Fitting a nanobody to a RelE/StbE family toxin

A glycine sits within a helix of our target, where its lack of a side chain leaves a dip in the surface. The target is an addiction module toxin of the RelE/StbE family from the Parcubacteria group, and the binder is a nanobody.

Target sequence: MLSVHYHKNFKKQFKRLPKNIQNKFGMKLAAFLSESYSMELNNHSLTGEWRGHRSIDITGDIRAVYKIENETNLLVAIGSHNQLYK

Starting binder: QVQLVESGGGLVQAGGSLRLSCAASGRTFSNNILGWFRQAPGKEREFVAVVSLKSGDRDYAHSVKGRFTISRDNAKNTVYLQMNSLKPEDTAVYYCAVLDYRTPVDFEVYWGQGTQVTVSS

Predicted structure:
Amino acid sequence: MLSVHYHKNFKKQFKRLPKNIQNKFGMKLAAFLSESYSMELNNHSLTGEWRGHRSIDITGDIRAVYKIENETNLLVAIGSHNQLYK
Amino acid sequence: QVQLVESGGGLVQAGGSLRLSCAASGRTFSNNILGWFRQAPGKEREFVAVVSLKSGDRDYAHSVKGRFTISRDNAKNTVYLQMNSLKPEDTAVYYCAVLDYRTPVDFEVYWGQGTQVTVSS
């Protein structure tokens, strides 16, 4: 089982999302806990200001950004592509 | 507090079908996500399918997409897994799970006891 933690920034952004998007995150988290690099998640490395982080798809536009620290998956941000990758 | 009752497992020939059921009882949550995971001998437990009891949205592991269908009965907090075109590699213990959100980002997973599915060639 993967270990998952939430950064304060992620929690703040998550609480602002519509309830249907929050629900979709939970569904993607189920897949993530089993196989984080699953093709369904479109899990990939980020560049630029997000170097060292990874992205997974929540919806067609909403992404969750995480990094691996001390063998823990730390979720750091969630939002639209435009909000995250200005 | 949440109890999961699984049924429908068994032995089936390759190409056949089975339908699994999982009833969740105890308390009802608007954010409940119910689903199925499976564990084959010597392997880690893997995601199979999930459905949101609130929205009805569904998601599937790549290996089962097009062959398995998850559905729900919200009145009973029950989910079903229709498994078609079964293959020997689908042989596993199938576990029902509830992803229960106590806060927006704090969830717990409750597991059922599992039901054996065996697909013979």

Numbering runs sequentially along each chain, without any antibody scheme. Every structure and outcome here comes from computer prediction, not measurement. Each round alters the parent sequence, the best binder so far, and the starting one has no reliably modelled position on the target.

Suppose we swap in I to Y at position 33, S to A at 52, S to D at 55 and L to I at 99, none of which has known contacts. Is that an upgrade? No, a predicted downgrade. The variant also fails to settle on the target, so contacts offer no explanation.

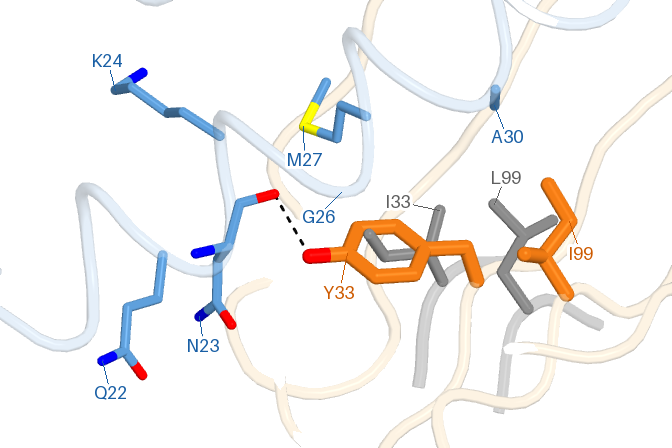
I to Y at 33 and L to I at 99 near target N23, G26 and M27, with old side chains gray, new ones orange and target residues blue. Only one of the repeated predictions is pictured each time, with dashes for its possible hydrogen bonds; the text goes by what most predictions agree on, which may be fewer bonds.

How would binding shift with I to F at position 33, R to W at 102 and V to P at 105, again without known contacts? It would probably strengthen, and this becomes the parent sequence. A definite pose appears: F33 lies against target N23, G26 and M27, W102 meets target F14 and K15, and the backbone of P105 hydrogen bonds to target K11. The rings plausibly supply surface to bury, though we cannot credit any one substitution.

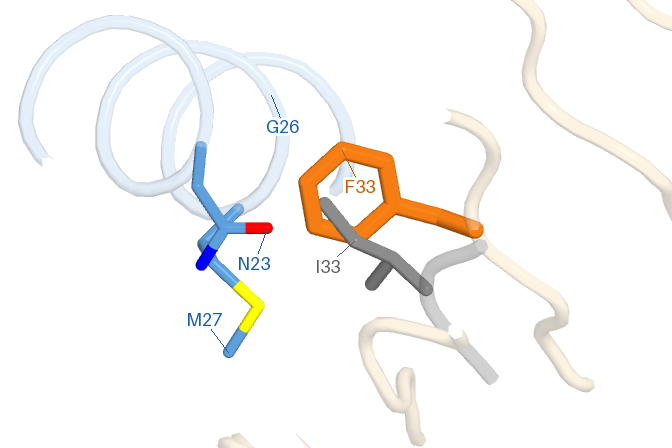
I to F at 33 with target N23, G26 and M27.

Binder D57 hydrogen bonds to target N23 and rests against M27, which binder R58 and D59 only graze. Can you tell me whether D to L at position 57, R to L at 58 and D to H at 59 gain or lose affinity? They lose predicted affinity, and the pose becomes uncertain. Leucine cannot keep the side-chain hydrogen bond, which may contribute.

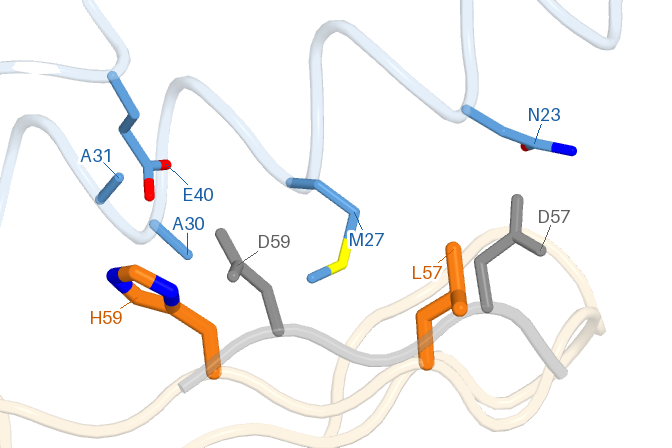
D to H at 59 and D to L at 57 near target N23, M27 and A30.

Binder V50 touches target M27 and A30, L99 also touches A30, and D57 still bonds to N23. Would V to Y at position 50, D to I at 57 and L to S at 99 make the binder better? Probably not; it looks far worse, with no dependable pose. Crowding at 50 and lost nonpolar contact at 99 are both plausible causes.

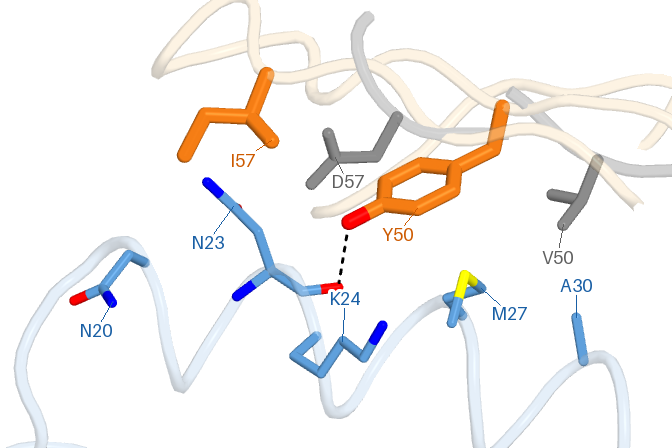
V to Y at 50 and D to I at 57 near target N23, M27 and A30.

Suppose we try L to P at position 53, a CDR2 residue with no consistent target contact. Is that an upgrade? Yes, a large predicted one, and we keep it. Proline makes no consistent contact either, but binder Y101 leaves target F14 to meet L29 and hydrogen bond to the backbone of G26 and A30. Binder S52 loses its bond to target N23. Proline restricts the backbone, so it may act indirectly through loop shape.

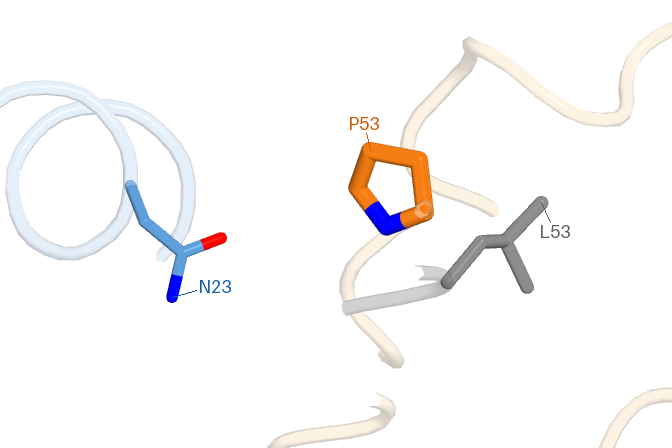
L to P at 53 with target N23.

Besides those helix contacts, binder Y101 bonds through its backbone to target Y6. Binder D106 touches Y6 and forms a salt bridge with K11, while F107 meets target V4, Y6, L29 and L33. How would binding shift with Y to L at position 101, D to G at 106 and F to L at 107? It would probably strengthen, giving a new parent sequence. The pose moves: L101 touches target F14 and G26, G106 comes free, and L107 nestles among target Y6, F10, F14 and F25. Binder framework residue F37 gains target A30 and L33. Better nonpolar fit may outweigh the lost polar bonds.

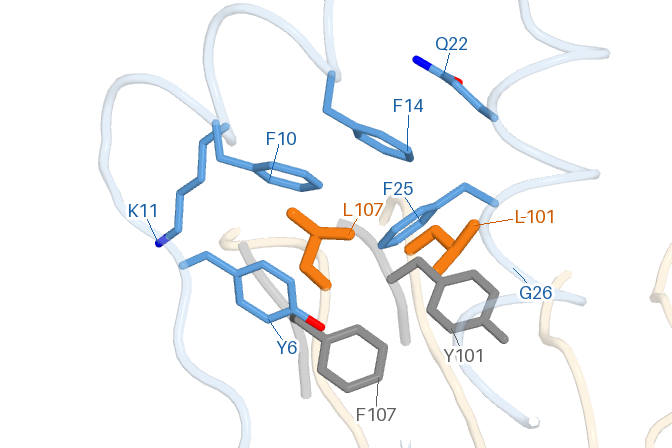
F to L at 107 and Y to L at 101 near target Y6, F10, F14 and G26, with the old binder overlaid on the new pose.

With binder F33 against target N23, G26 and M27, and those leucines among the target's aromatics, do F to T at position 33, L to Y at 101 and L to W at 107 gain or lose affinity? They lose a great deal in the prediction. The pose shifts, T33 keeps only G26, and Y101 disengages, although W107 still reaches the aromatics. Reduced coverage of the helix is a likely cost.

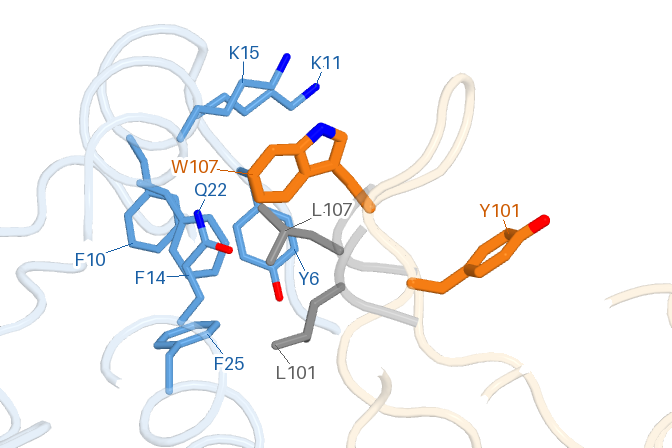
L to W at 107 and L to Y at 101 near target Y6, F10 and F14.

Would L to F at position 101 alone, replacing the leucine against target F14 and G26, make the binder better? Probably not; it looks about unchanged, so leucine stays. In a shifted pose, F101 touches target G26 and L29 and bonds through its backbone to Y6. Binder W102 gains target Y6 and F14 while some framework contacts go, so gains and losses may cancel.

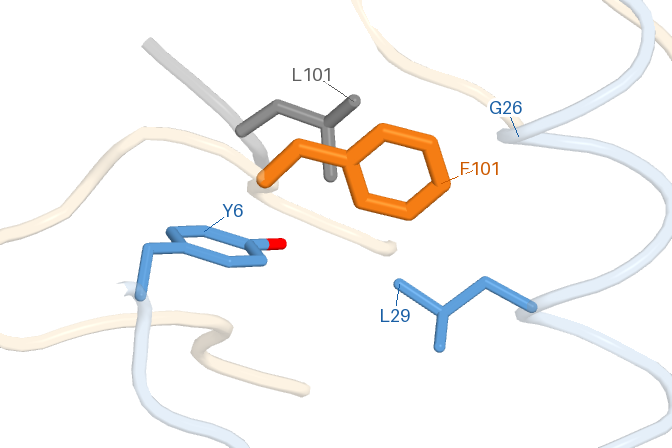
L to F at 101 with target Y6, G26 and L29, the old binder overlaid on the new pose.

Binder F33 and V50 flank target M27, also reaching G26 and A30 respectively, while K54 has no regular partner. Suppose we swap in F to H at position 33, V to D at 50 and K to D at 54. Is that an upgrade? No, a steep predicted downgrade. The pose moves, H33 loses G26, D50 loses A30, and D54 finds no partner. Putting a charge against methionine is probably costly, though the effects are not separated.

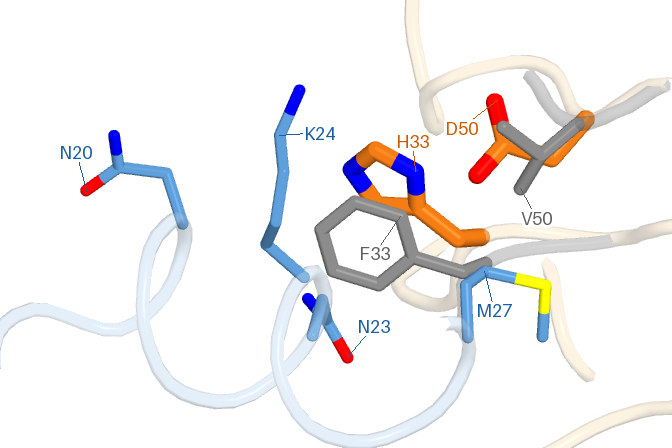
F to H at 33 and V to D at 50 near target N23 and M27, with the old binder overlaid on the new pose.

Binder W102 now touches target K19 and N23 and hydrogen bonds to Q22, V109 touches L33, and L101 and L107 share F14. How would binding shift with L to W at position 101, W to E at 102, L to F at 107 and V to I at 109? It would likely weaken. E102 forms a salt bridge with target K19, the new rings reach F14, and I109 keeps L33, but binder F47 loses target A31 and Y37. The new contacts may not repay losing those and the tryptophan at 102.

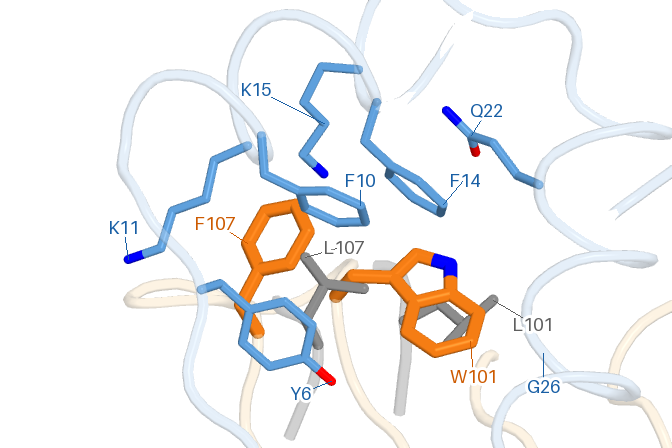
L to F at 107 and L to W at 101 near target Y6, F10, F14 and G26.

Binder D57 and R58 skim target M27, L99 touches L29 and A30, and L101 touches F14 and G26. Do D to P at position 57, R to L at 58, L to Y at 99 and L to M at 101 gain or lose affinity? They lose heavily in the prediction. P57 is unengaged, yet L58 meets target N23 and M27, Y99 spreads from G26 to L33, and M101 finds the aromatics. The pose shifts, and binder F33 loses target M27 while F47 loses A31 and Y37. Local gains seemingly come at the expense of the overall fit.

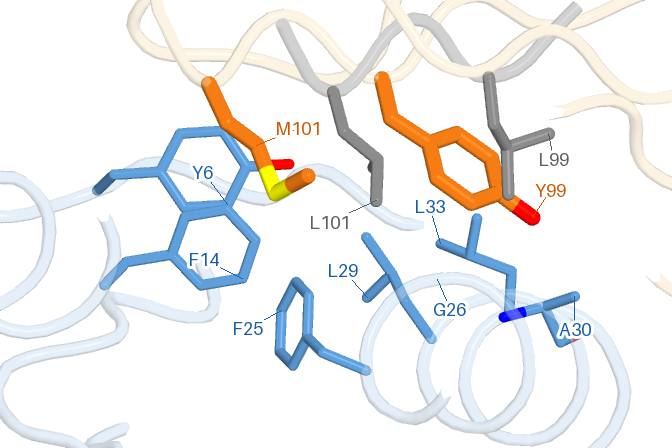
L to Y at 99 and L to M at 101 near target F14, G26, A30 and L33.

Binder S52 and R58 brush target M27, and W102 contacts K19, Q22 and N23. Would S to N at position 52, R to S at 58 and W to F at 102 make the binder better? Probably not; it looks much worse. N52 and S58 remain marginal, and F102 meets only target F14. Losing tryptophan's breadth and its hydrogen-bond donor may matter.

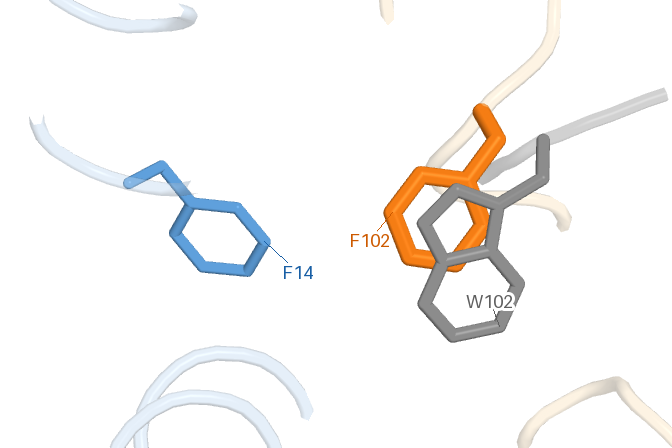
W to F at 102 with target F14, the old binder overlaid on the new pose.

Binder D59 grazes target M27, L99 meets L29 and A30, and L101 meets F14 and G26. Suppose we try D to T at position 59, L to V at 99 and L to Y at 101. Is that an upgrade? No, a large predicted downgrade, with no trustworthy pose. The shorter valine may not reach the helix, but there are no contacts to check.

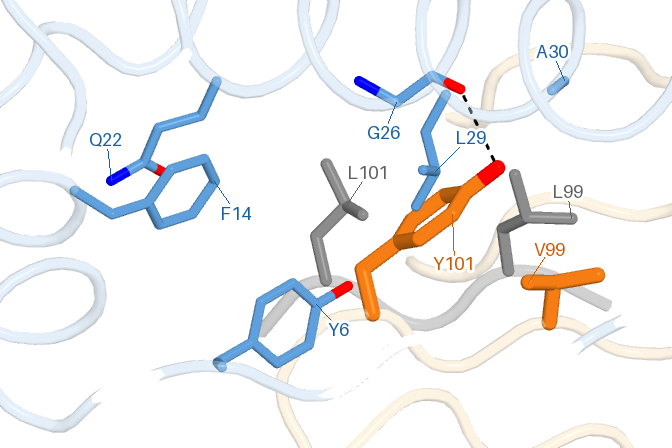
L to Y at 101 and L to V at 99 near target F14, G26, L29 and A30.

How would binding shift with R to T at position 58 alone, where arginine only brushes target M27? It would probably strengthen, and we carry it forward. Threonine touches M27 just as lightly, and binder W111 loses target L33, so the contacts do not explain the gain.

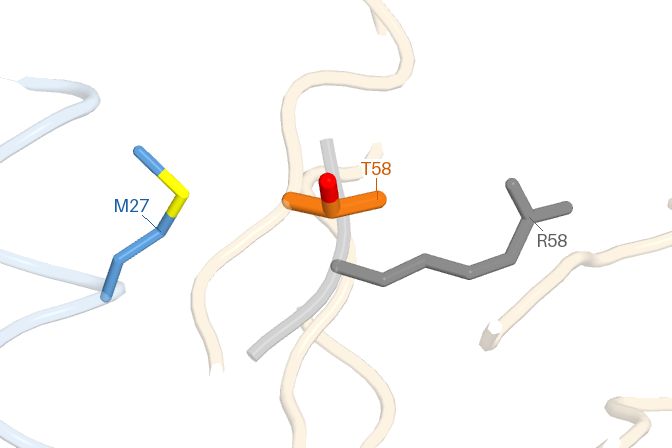
R to T at 58 with target M27.

In this parent sequence, S52 just reaches target N23. Does S to D at position 52 gain or lose affinity? It loses predicted affinity. D52 grazes target N23 and M27 without a hydrogen bond, and binder K54 comes near the like charge of target K19. An unpartnered carboxylate and that repulsion could both be penalties.

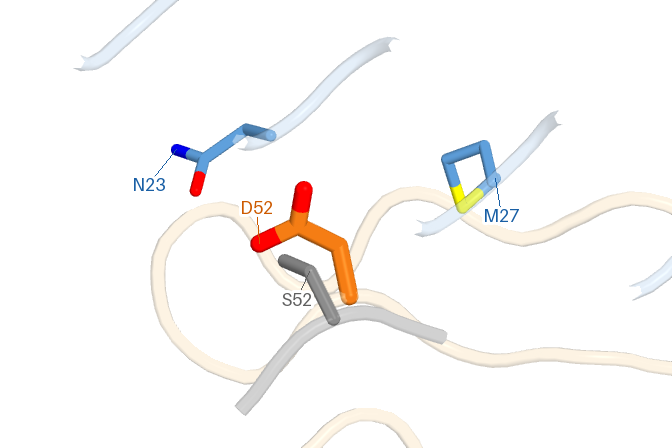
S to D at 52 with target N23 and M27.

Binder S52 and P53 skim target N23, and W102 now rests against Y6 and F14. Would S to N at position 52, P to T at 53 and W to R at 102 make the binder better? Probably not; it looks worse. N52 hydrogen bonds to target N23, but T53 and R102 have no lasting contact. That bond probably cannot offset losing both the aromatic contact and the proline.

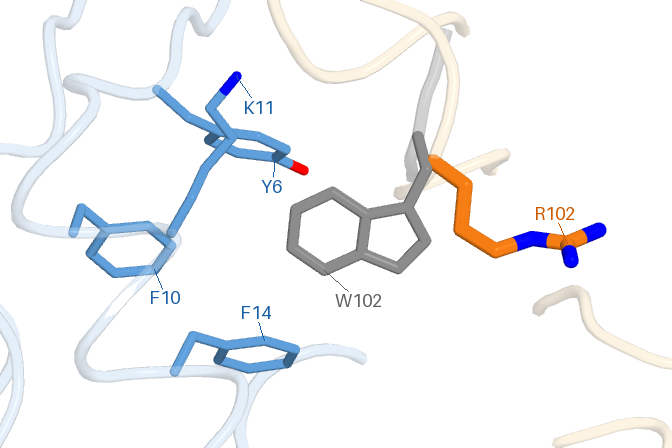
W to R at 102 near target Y6, F10, K11 and F14.

Suppose we swap in T to S at position 103, a CDR3 residue with no regular target contact. Is that an upgrade? No, a large predicted downgrade. Serine makes no regular contact either, so the interface gives no explanation; perhaps threonine's branched side chain helps shape the loop.

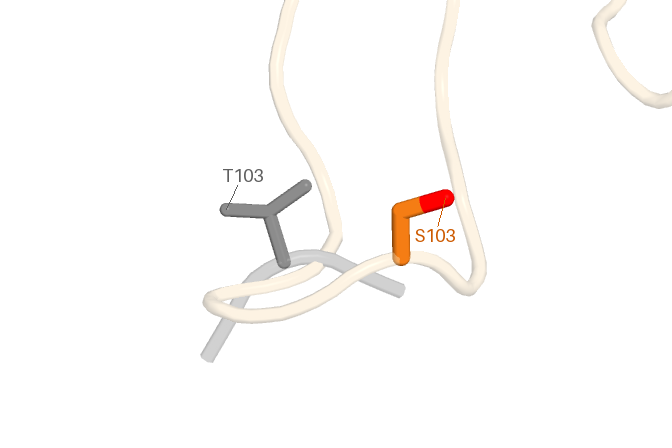
T to S at 103, the old binder overlaid on the new pose, with no target residue close enough to draw.

Binder V50 meets target M27 and A30, and L99 meets A30 and L33, while S52 skims N23 and G106 skims V4, H5 and Y6. How would binding shift with V to I at position 50, S to G at 52, L to D at 99 and G to S at 106? It would likely weaken greatly, and no reliable pose remains. A carboxylate facing alanine and leucine is one reasonable suspect.

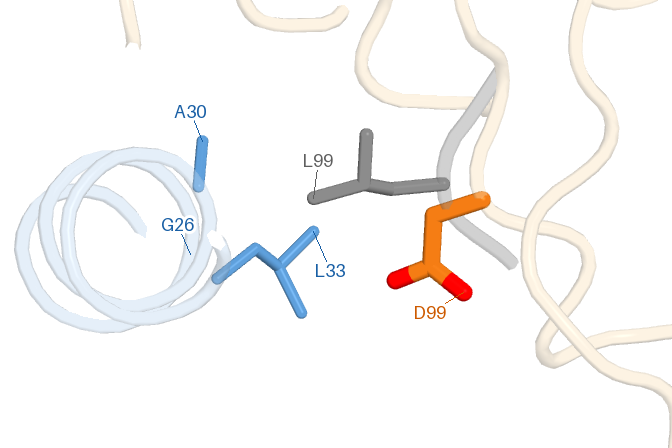
L to D at 99 near target G26, A30 and L33, with both designs overlaid.

Binder F33 covers target N23, G26 and M27, S52 grazes N23, and L34 and G56 have no regular partners. Do F to H at position 33, L to V at 34, S to D at 52 and G to T at 56 gain or lose affinity? They gain predicted affinity, and we keep them. H33 retains the ring's contacts and hydrogen bonds to both the backbone and side chain of target N23. D52 bonds to N23 too, T56 brushes it, and V34 stays clear. Binder D57 gains a salt bridge with target K24. H33 and D52 each appeared in a losing variant without these bonds, so the benefit seems to depend on the combination.

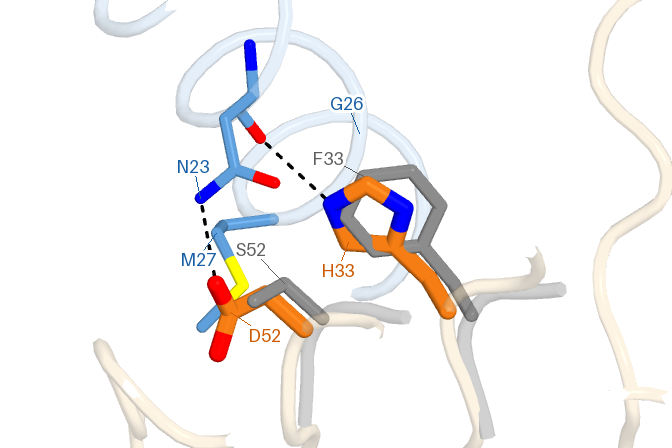
F to H at 33 and S to D at 52 with target N23, G26 and M27.

That variant is the best overall, predicted to bind far better than the start, with a confidently modelled interface.

Final binder: QVQLVESGGGLVQAGGSLRLSCAASGRTFSNNHVGWFRQAPGKEREFVAVVDPKSTDTDYAHSVKGRFTISRDNAKNTVYLQMNSLKPEDTAVYYCAVLDLWTPPGLEVYWGQGTQVTVSS

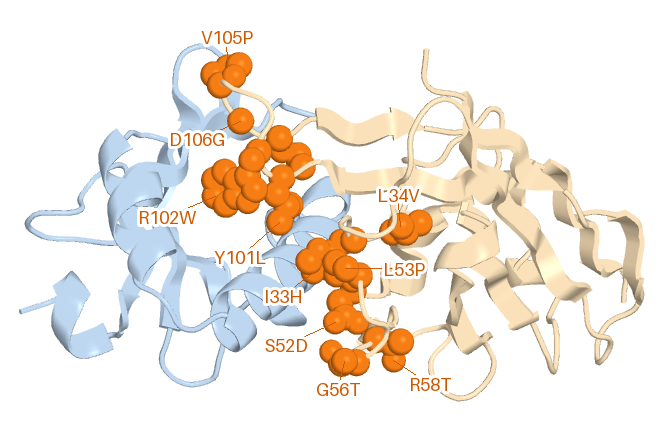
The final complex, target pale blue and binder pale orange, with side chains that differ from the start as orange spheres.

What does this target want? The predictions favor nonpolar cover along its helix from G26 to L33, supplied by binder V50, L99 and L101 and by framework F37 and F47. At the polar end, they favor a ring at 33 that lies over target G26 and M27, with H33 and D52 together bonding to target N23 and D57 pairing with K24. In CDR3, they favor tryptophan at 102 against target Y6, K11 and F14, leucine or phenylalanine at 101, and leucine at 107 against target V4, L29 and L33. The backbones of binder L101, P105 and L107 hydrogen bond to the target strand at Y6 and V4.

The predictions also favor keeping binder P53, T58 and T103, despite their scant contact. They argue against aspartate at 52 on its own and, less firmly because those substitutions came in groups, against charge at 50 or 99 and any replacement of L99 or W102.